# Fitting an antibody to a DUF2158 domain

The target is a DUF2158 domain-containing protein from Burkholderiales, possibly just one domain of it.

Target sequence: MSQSARITGPVVYREGDGPNITIPEGPIEFQESEFDVTLSWSEGDTRGVTAIPLSDFHRYLAARAIQVEGQPS

Starting antibody Fv: VH: EVQLVESGGGLVQPGGSLRLSCAASGFTSSNFLMHWVRQAPGKGLEWVASIDTFYGRTSYADSVKGRFTISADTSKNTAYLQMNSLRAEDTAVYYCARGTVTIRGGAYYIDPRGYWGQGTLVTVSS VL: DIQMTQSPSSLSASVGDRVTITCRASQSVLDDLAWYQQKPGKAPKLLIYSVSTLQSGVPSRFSGSRSGTDFTLTISSLQPEDFATYYCQQDDLPPRLTFGQGTKVEIK

Modelled complex:
């Protein structure tokens, strides 16, 4: 089930030796699975989608770079 | 020119199977996001299934889970919908729709201006 | 998952009337809402994407707006060719989609 959150601080993700992916501040949708979290955000008229490791997602939560919206889980 | 062509529809008995194809041309990306959307006679649009070929992820409407399987062959720019255990309520025009995607690193980016095919009719009747 | 509740389910209006159709999202969503027009026997046609951006070739009498989780399609002066069914569509979490139930617009 997808949930809403906001990017409120730096969220930069890099898969292997690839380029950094910076998720802009603002609203996102996400869904947690056993090992990763799929994130989706708006960037201009496009919709960006990435999957990050669950540990990275929790690190961003702890740093308050990502803040989950709505009722506490 | 961008085109989506559905095929494989027809008349089938309840419990039967059909395989729909959605062939795309005129797209430059080998990865794609593809949707099947159906419309029963006199009814609204109902999302059925989707596949993203970048992460290999699929998603299904509850009404078809366990009976339908979406797949893709990126070398042929084609998506498929395998429909098993068909029921009368699966009778509909089946549309495919494709979003244009750009891939950068570990992410893909979807243009909201998607393309639709003309639909293929599936009739499930005795 | 996100649900879109569309209202009204149908309406009748005269040429020249202002028509308003609303979709309400069940939760906070991105600005990725689209409006489609569908005429009998035809595939849906994209009218508006990203809440308020008109697709190329769409008359300026169509507009879209948002207030919170409420999204609105407005036809400022209804024309005979606007007889159709209208759907809102929102991307849930890709690859998933969600459609509203549709609004049938009939011309008196």
């Amino acid at each position: 089930m997808s949930q809403s959150a906001r990017i409120t601080g730096p969220v930069v993700y890099r898969e292997g030796d690839g380029p950094n992916i910076t998720i802009p501040e603002g609203p996102i949708e996400f869904q947690e699975s056993e090992f990763d979290v799929t994130l989706s955000w708006s960037e201009g008229d496009t919709r960006g989608v990435t999957a990050i490791p669950l540990s990275d997602f929790h690190r961003y939560l702890a740093a308050r770079a990502i803040q989950v919206e709505g009722q506490p889980s | 020119e961008v085109q989506l062509v559905e095929s494989g529809g027809g008349l089938v008995q309840p419990g039967g199977s059909l395989r729909l194809s959605c062939a795309a041309s005129g797209f430059t990306s080998s990865n794609f996001l593809m949707h099947w959307v159906r419309q029963a006679p006199g009814k609204g649009l109902e999302w059925v299934a989707s596949i993203d070929t970048f992460y290999g992820r699929t998603s299904y409407a509850d009404s078809v889970k366990g009976r339908f399987t979406i797949s893709a062959d990126t070398s042929k720019n084609t998506a498929y919908l395998q429909m098993n255990s068909l029921r009368a309520e699966d009778t509909a025009v089946y549309y495919c729709a494709r979003g244009t995607v750009t891939i950068r690193g570990g992410a893909y980016y979807i243009d909201p201006r998607g393309y639709w095919g003309q639909g293929t009719l599936v009739t499930v009747s005795s | 998952d996100i649900q879109m509740t569309q209202s009204p389910s149908s309406l009748s209006a005269s040429v020249g009337d202002r028509v308003t159709i609303t979709c309400r999202a069940s939760q906070s969503v991105l600005d990725d809402l689209a409006w489609y027009q569908q005429k009998p026997g035809k595939a849906p046609k994209l009218l508006i994407y990203s809440v308020s951006t008109l697709q190329s070739g769409v008359p300026s009498r169509f507009s879209g707006s948002r207030s919170g989780t409420d999204f609105t399609l407005t036809i400022s002066s209804l024309q005979p060719e606007d007889f159709a069914t209208y759907y809102c569509q929102q991307d849930d979490l890709p690859p998933r989609l969600t459609f509203g139930q549709g609004t049938k617009v009939e011309i008196k």

H: and L: mark the antibody's heavy and light chains, and residues without a prefix belong to the target. Numbering is sequential along each chain. All structures and outcomes here are model predictions, untested by experiment.

In the starting design, CDR-H3 lies along a target strand, pairing backbones with R47 and V49. CDR-H2 reaches D36, T38, T50 and A51. The light chain covers P27 through Q31 and makes salt bridges to R47. This design is the first reference, and each mutant is built on and compared with the best design so far.

## The loops around the R47 strand

The first mutant is H:G106S + H:P112Y + L:D91L. The glycine's backbone hydrogen-bonds to T50, the proline rests on D45, and the aspartate pairs with R47. By the model's reckoning, this variant is a stronger binder, and it becomes the reference. H:S106 adds bonds to R14's backbone, H:Y112 spreads over D45 through R47 and bonds to S42, and L:L91 packs against R47. The broader contact plausibly outweighs the lost salt bridge, though the edits share the credit.

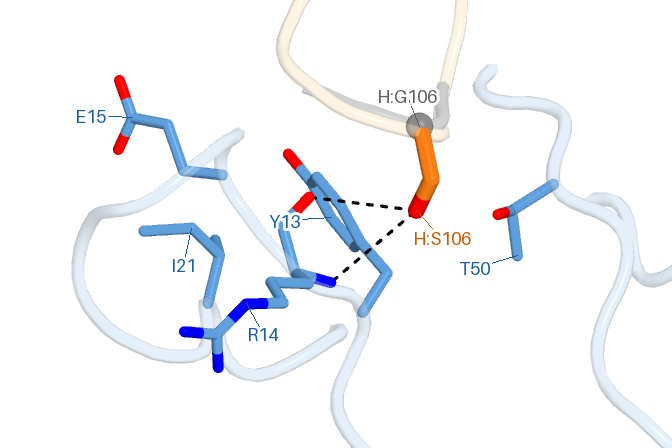
H:G106S near R14 and T50, with the old side chain gray, the new one orange and target residues blue. Each close-up shows one of several predicted models, with close polar atoms joined by dashes; the text follows the consensus of the predictions, so the two can differ.

Next is H:Y55M + H:S106E + L:L93H, changing residues that touch T50 and A51, R14 and T50, and S2 and E29 through Q31, respectively. Scored against the target, it shows a large predicted loss in affinity. The methionine only grazes A51, the glutamate loses serine's side-chain bond, and the histidine bonds to Q31 but leaves E29. H:Y112 also sheds contacts, so the damage may be distributed.

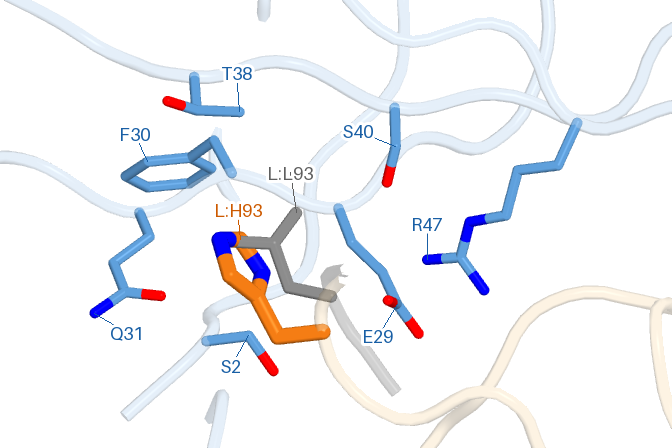
L:L93H beside S2, E29, F30 and Q31.

L:P94T replaces a proline lying against R47 and V49. This edit is predicted to weaken binding. Threonine merely brushes M1, S2 and Q31, while L:L30 and L:L91 stop packing on R47. The rigid proline probably holds CDR-L3 in shape.

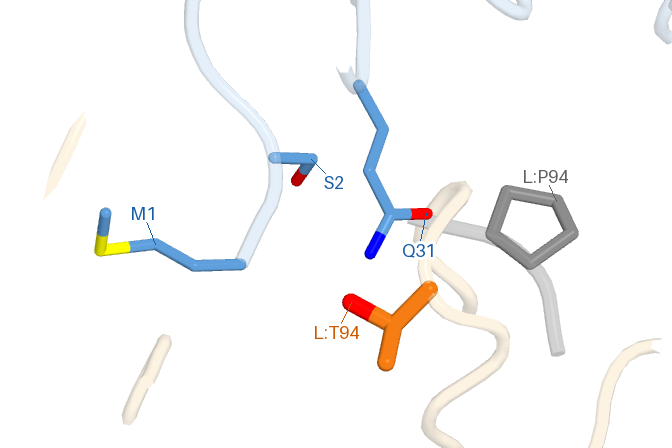
L:P94T near M1, S2 and Q31, with the old binder laid onto the new pose.

## The middle of CDR-H3

H:Y108F + H:Y109V + L:L91D alters the tyrosine on V49, the tyrosine among Y13, W41, E43, T46 and G48, and the leucine on R47. Given these edits, the antibody is expected to bind far worse. The model cannot place it reliably. Valine may be too small to replace a ring, but no edit is isolated.

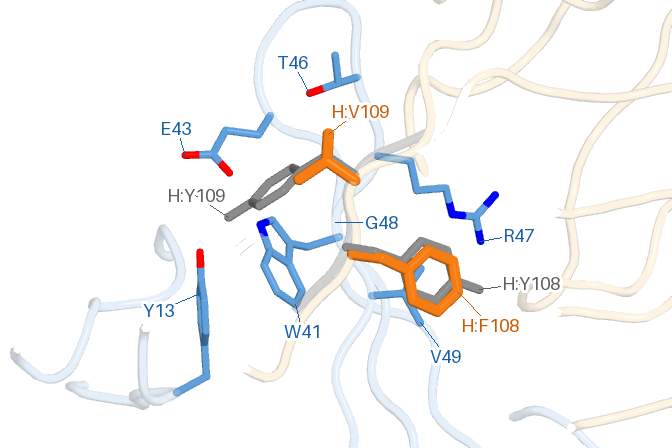
H:Y109V and H:Y108F with Y13, W41, G48 and V49.

H:Y108K changes only the residue that pairs backbones with V49 and packs against it. Swap it in and the antibody ends up a much weaker predicted binder, with no dependable pose. A flexible, charged lysine seems a poor substitute for a ring covering valine.

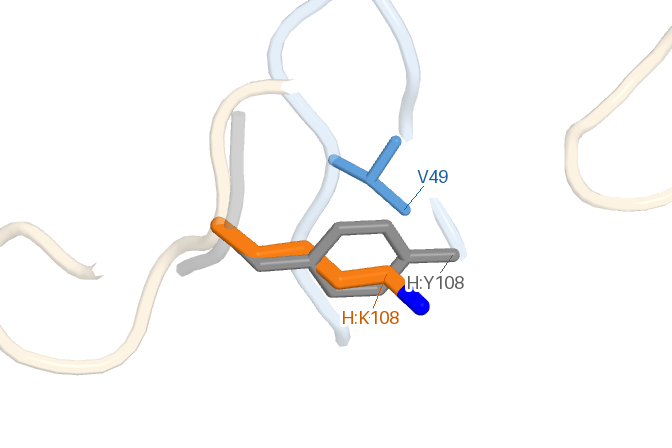
H:Y108K beside V49.

H:Y55R + H:I110Y + H:Y112L replaces the residues on T50 and A51, on R47, and along D45 through R47. With these in place, predicted binding falls sharply. H:Y110 keeps its backbone pairing, but H:R55 shifts to V49, H:L112 hardly reaches the target, and H:R57 releases D36 and T38. Loosening both flanks of the strand is a plausible cause.

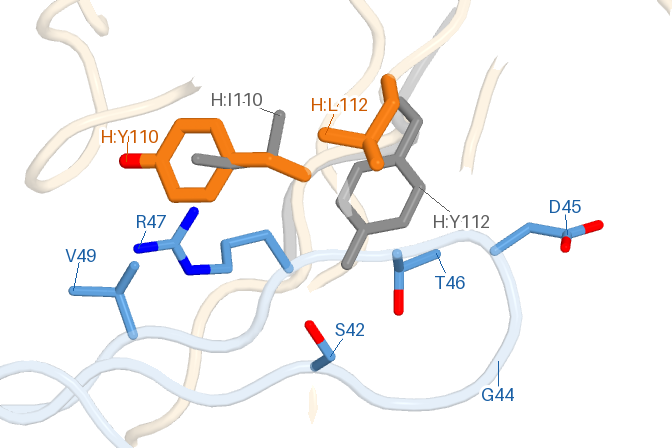
H:I110Y and H:Y112L near D45, T46, R47 and V49.

H:Y109F removes the hydroxyl that bonds to Y13 and E43. This variant is a stronger predicted binder, making it the reference. The ring still packs on Y13, W41, E43 and G48. Perhaps those hydrogen bonds never repaid the cost of pulling the hydroxyl out of water.

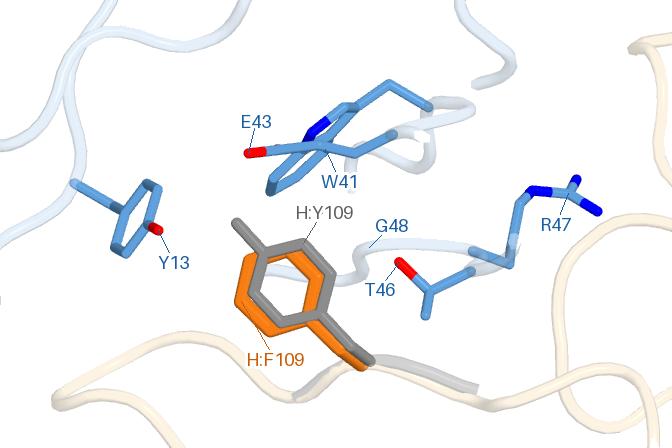
H:Y109F among Y13, W41, E43 and G48.

H:S29F + H:T53S + H:Y112K changes two residues without steady target contacts, plus the tyrosine on D45 through R47. Scored against the target, it gives a large computed loss in affinity and no trustworthy pose. Lysine might sit badly near R47, though the other edits could disturb their own loops.

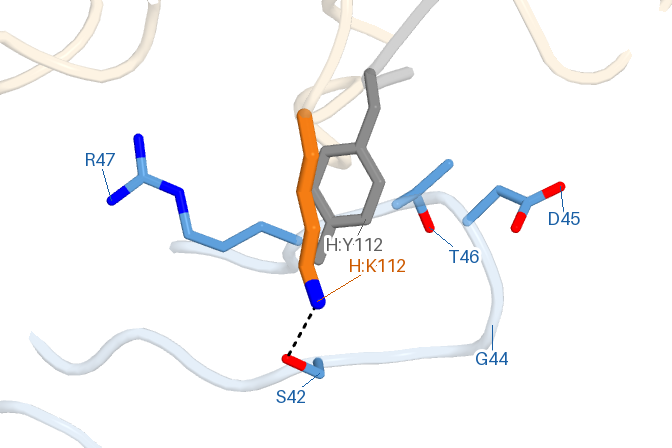
H:Y112K near D45, T46 and R47.

H:F109W enlarges the ring nestled against Y13, W41, E43 and G48. This is predicted to weaken binding greatly, leaving no settled pose. Tryptophan is probably too bulky for the space.

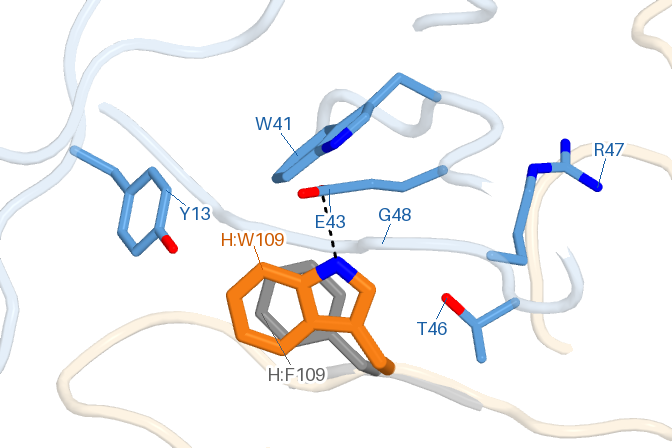
H:F109W with Y13, W41, E43 and G48.

## The light chain and the CDR-H3 aromatics

L:D92Y replaces an aspartate that bonds to S2 and, through its backbone, to R47. With this edit, the antibody is predicted to bind worse. Tyrosine packs on E29 but loses those bonds, and H:Y112 loosens too. A small polar residue appears to fit better.

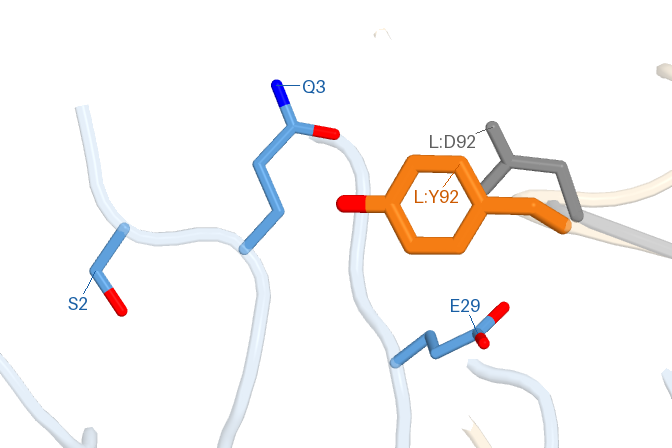
L:D92Y near S2, Q3 and E29.

H:F109Y + L:D32T + L:D92E changes the ring on W41, the remaining salt bridge to R47, and the aspartate bonded to S2. Swap these in and the modelled binder ends up weaker. Threonine still hydrogen-bonds to R47, but glutamate misses S2. The restored hydroxyl regains its bonds, yet probably contributes to the loss, given the earlier single edit.

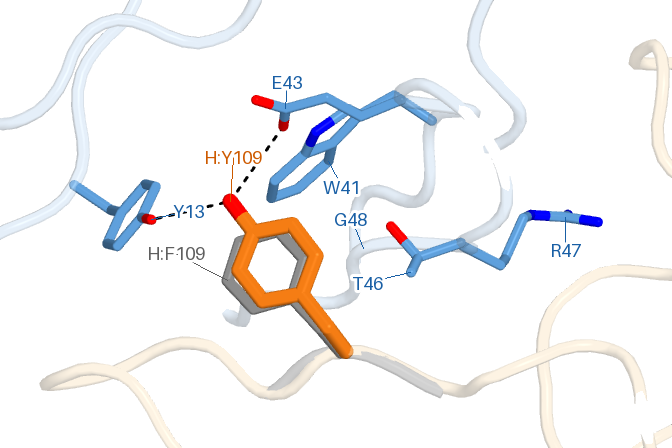
H:F109Y beside Y13, W41 and E43.

H:Y108T + L:S28F + L:L91F alters the ring on V49, a serine skimming S4 and E29, and the leucine on R47. With this set, expected binding falls. L:F28 gains contacts with S4 and P27, while H:T108 and L:F91 keep their backbone bonds but lose their packing. Backbone bonds alone may be insufficient here.

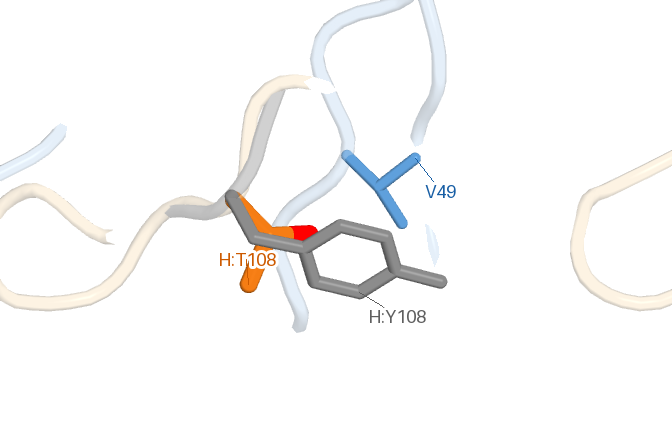
H:Y108T beside V49.

H:A107S + H:Y108D + L:T53K changes the alanine on Y13, the tyrosine on V49, and a threonine with no steady contact. By the model's reckoning, this is a far weaker binder, and its pose is uncertain. Charge at H:108 is a suspect, as with lysine.

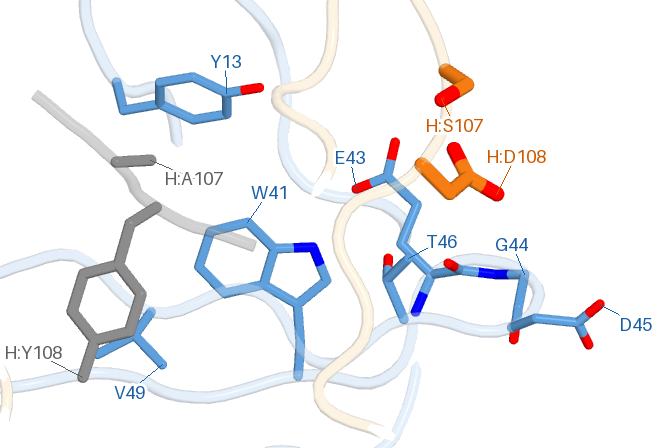
H:A107S and H:Y108D near Y13 and V49, with the variant laid onto the earlier design's pose.

L:V29I + L:D32S + L:S50K edits a valine grazing E29, the aspartate paired with R47, and a serine grazing D45. Scored against the target, it shows a predicted gain in affinity and becomes the reference. L:I29 stays peripheral, L:S32 hydrogen-bonds to R47, and L:K50 reaches G44's backbone. L:D31 also bonds to S42. The more positive surface may suit the acidic turn around E43 and D45, though no single edit can be credited.

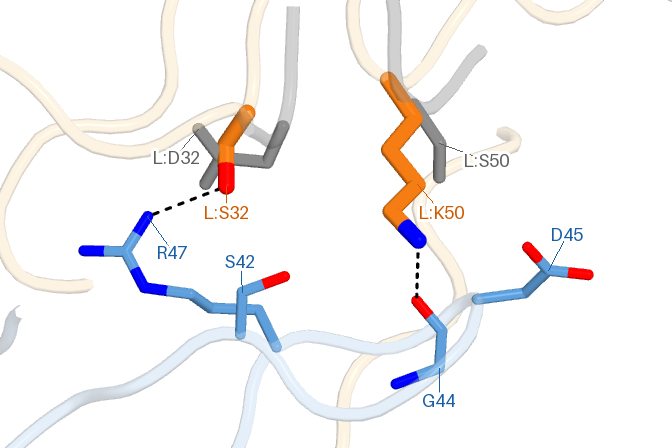
L:S50K and L:D32S near S42, G44, D45 and R47.

H:F109Y + L:I29V + L:P94G changes the ring on W41, the isoleucine near E29, and the proline on R47 and V49. Together they are predicted to weaken binding greatly. Tyrosine again bonds to Y13 and E43, and valine remains peripheral. Glycine leaves the proline's partners, and H:R57 loses D36 and T38. A floppier CDR-L3 may compound the hydroxyl's cost.

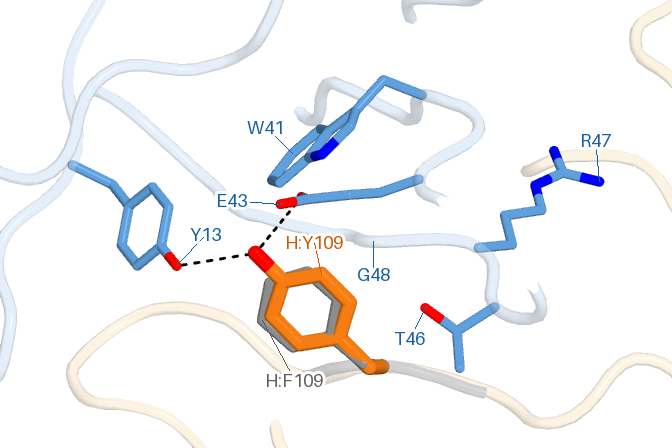
H:F109Y with Y13, W41, E43 and T46.

H:Y108F + L:S28Y + L:L93D alters the ring on V49, the serine near S4, and the leucine spanning S2, E29 through Q31, and T38. Given these edits, the antibody is expected to bind worse. H:F108 preserves its contacts and L:Y28 makes only glancing ones, while L:D93 gives up the leucine's packing. An acid near E29 is the likeliest problem.

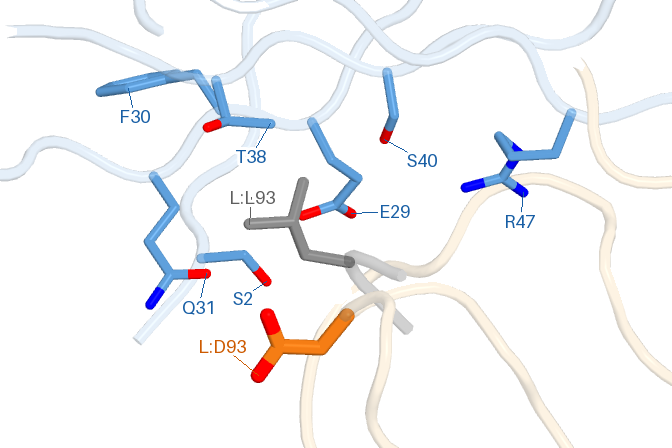
L:L93D near S2, E29, F30, Q31 and T38.

## The CDR-H2 edge and CDR-L1

H:Y55L replaces the tyrosine that packs on T50 and A51 and bonds to A51's backbone. Swap it in and predicted binding ends up about the same, so the reference stays. Leucine keeps only the A51 packing, suggesting that the hydrogen bond is dispensable.

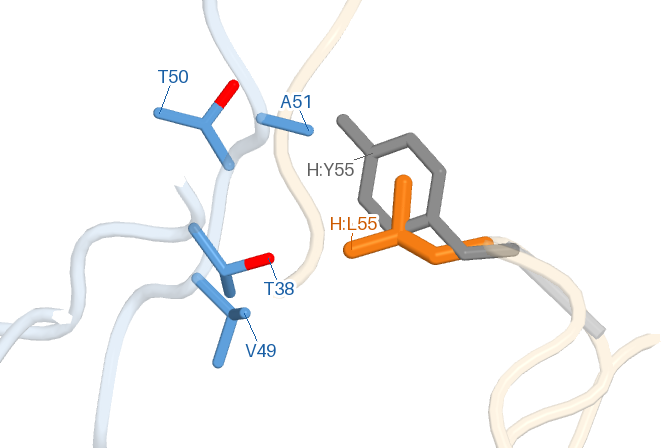
H:Y55L beside T50 and A51.

H:Y55D + L:L30T + L:L91S changes that same tyrosine, the leucine across P27 through E29, W41 and R47, and the leucine on R47. With these in place, computed binding falls. H:D55 has no steady contact, L:T30 bonds to R47 but packs only on P27 and I28, and L:S91 scarcely meets R47. New salt bridges from H:R113 to D45 and L:D31 to R47 apparently cannot offset the lost packing and H:R57's lost bonds.

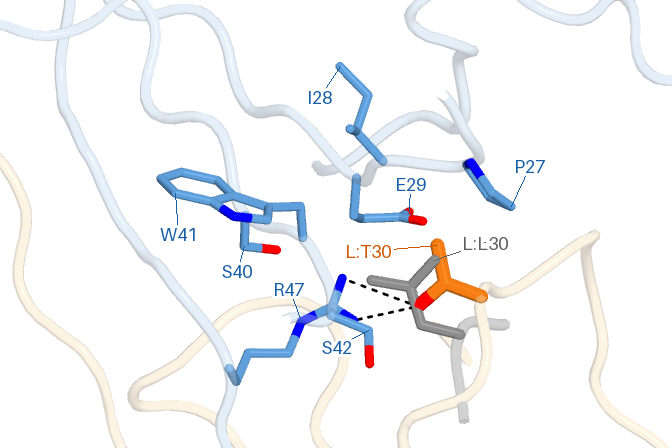
L:L30T near P27, I28, W41 and R47.

## What the target wants

The best design carries H:G106S + H:Y109F + H:P112Y + L:V29I + L:D32S + L:S50K + L:D91L. It is predicted to bind far better than the start, with a confidently modelled interface.

Final sequence: VH: EVQLVESGGGLVQPGGSLRLSCAASGFTSSNFLMHWVRQAPGKGLEWVASIDTFYGRTSYADSVKGRFTISADTSKNTAYLQMNSLRAEDTAVYYCARGTVTIRGSAYFIDYRGYWGQGTLVTVSS VL: DIQMTQSPSSLSASVGDRVTITCRASQSILDSLAWYQQKPGKAPKLLIYKVSTLQSGVPSRFSGSRSGTDFTLTISSLQPEDFATYYCQQLDLPPRLTFGQGTKVEIK

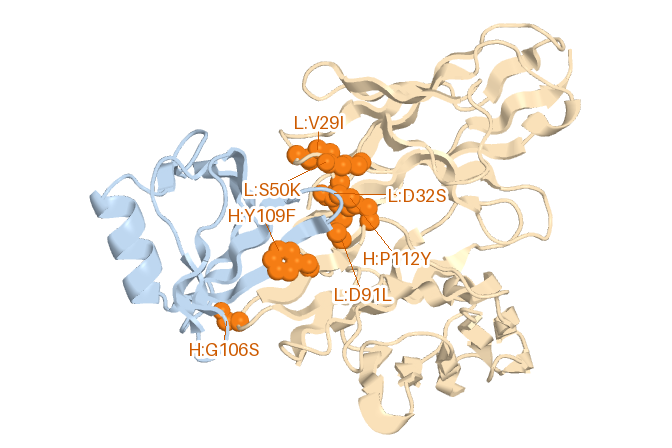
The final complex, with the target pale blue, the binder pale orange and side chains that differ from the start as orange spheres.

The predictions favor a CDR-H3 that pairs backbones with R47 and V49 and packs around them. Single edits support tyrosine over lysine at H:108, phenylalanine over tyrosine or tryptophan at H:109, aspartate over tyrosine at L:92, and proline over threonine at L:94. H:55 accepts tyrosine or leucine.

Combined edits give less certain support to serine at H:106, tyrosine at H:112, and leucines at L:30, L:91 and L:93. They also favor polar contacts from L:S32 to R47 and L:K50 to G44. R47 seems well served by packing and hydrogen bonds, without a salt bridge.

The predictions argue against charge at H:108, extra bulk at H:109, a more flexible L:94, and trading broad nonpolar contacts for short polar side chains.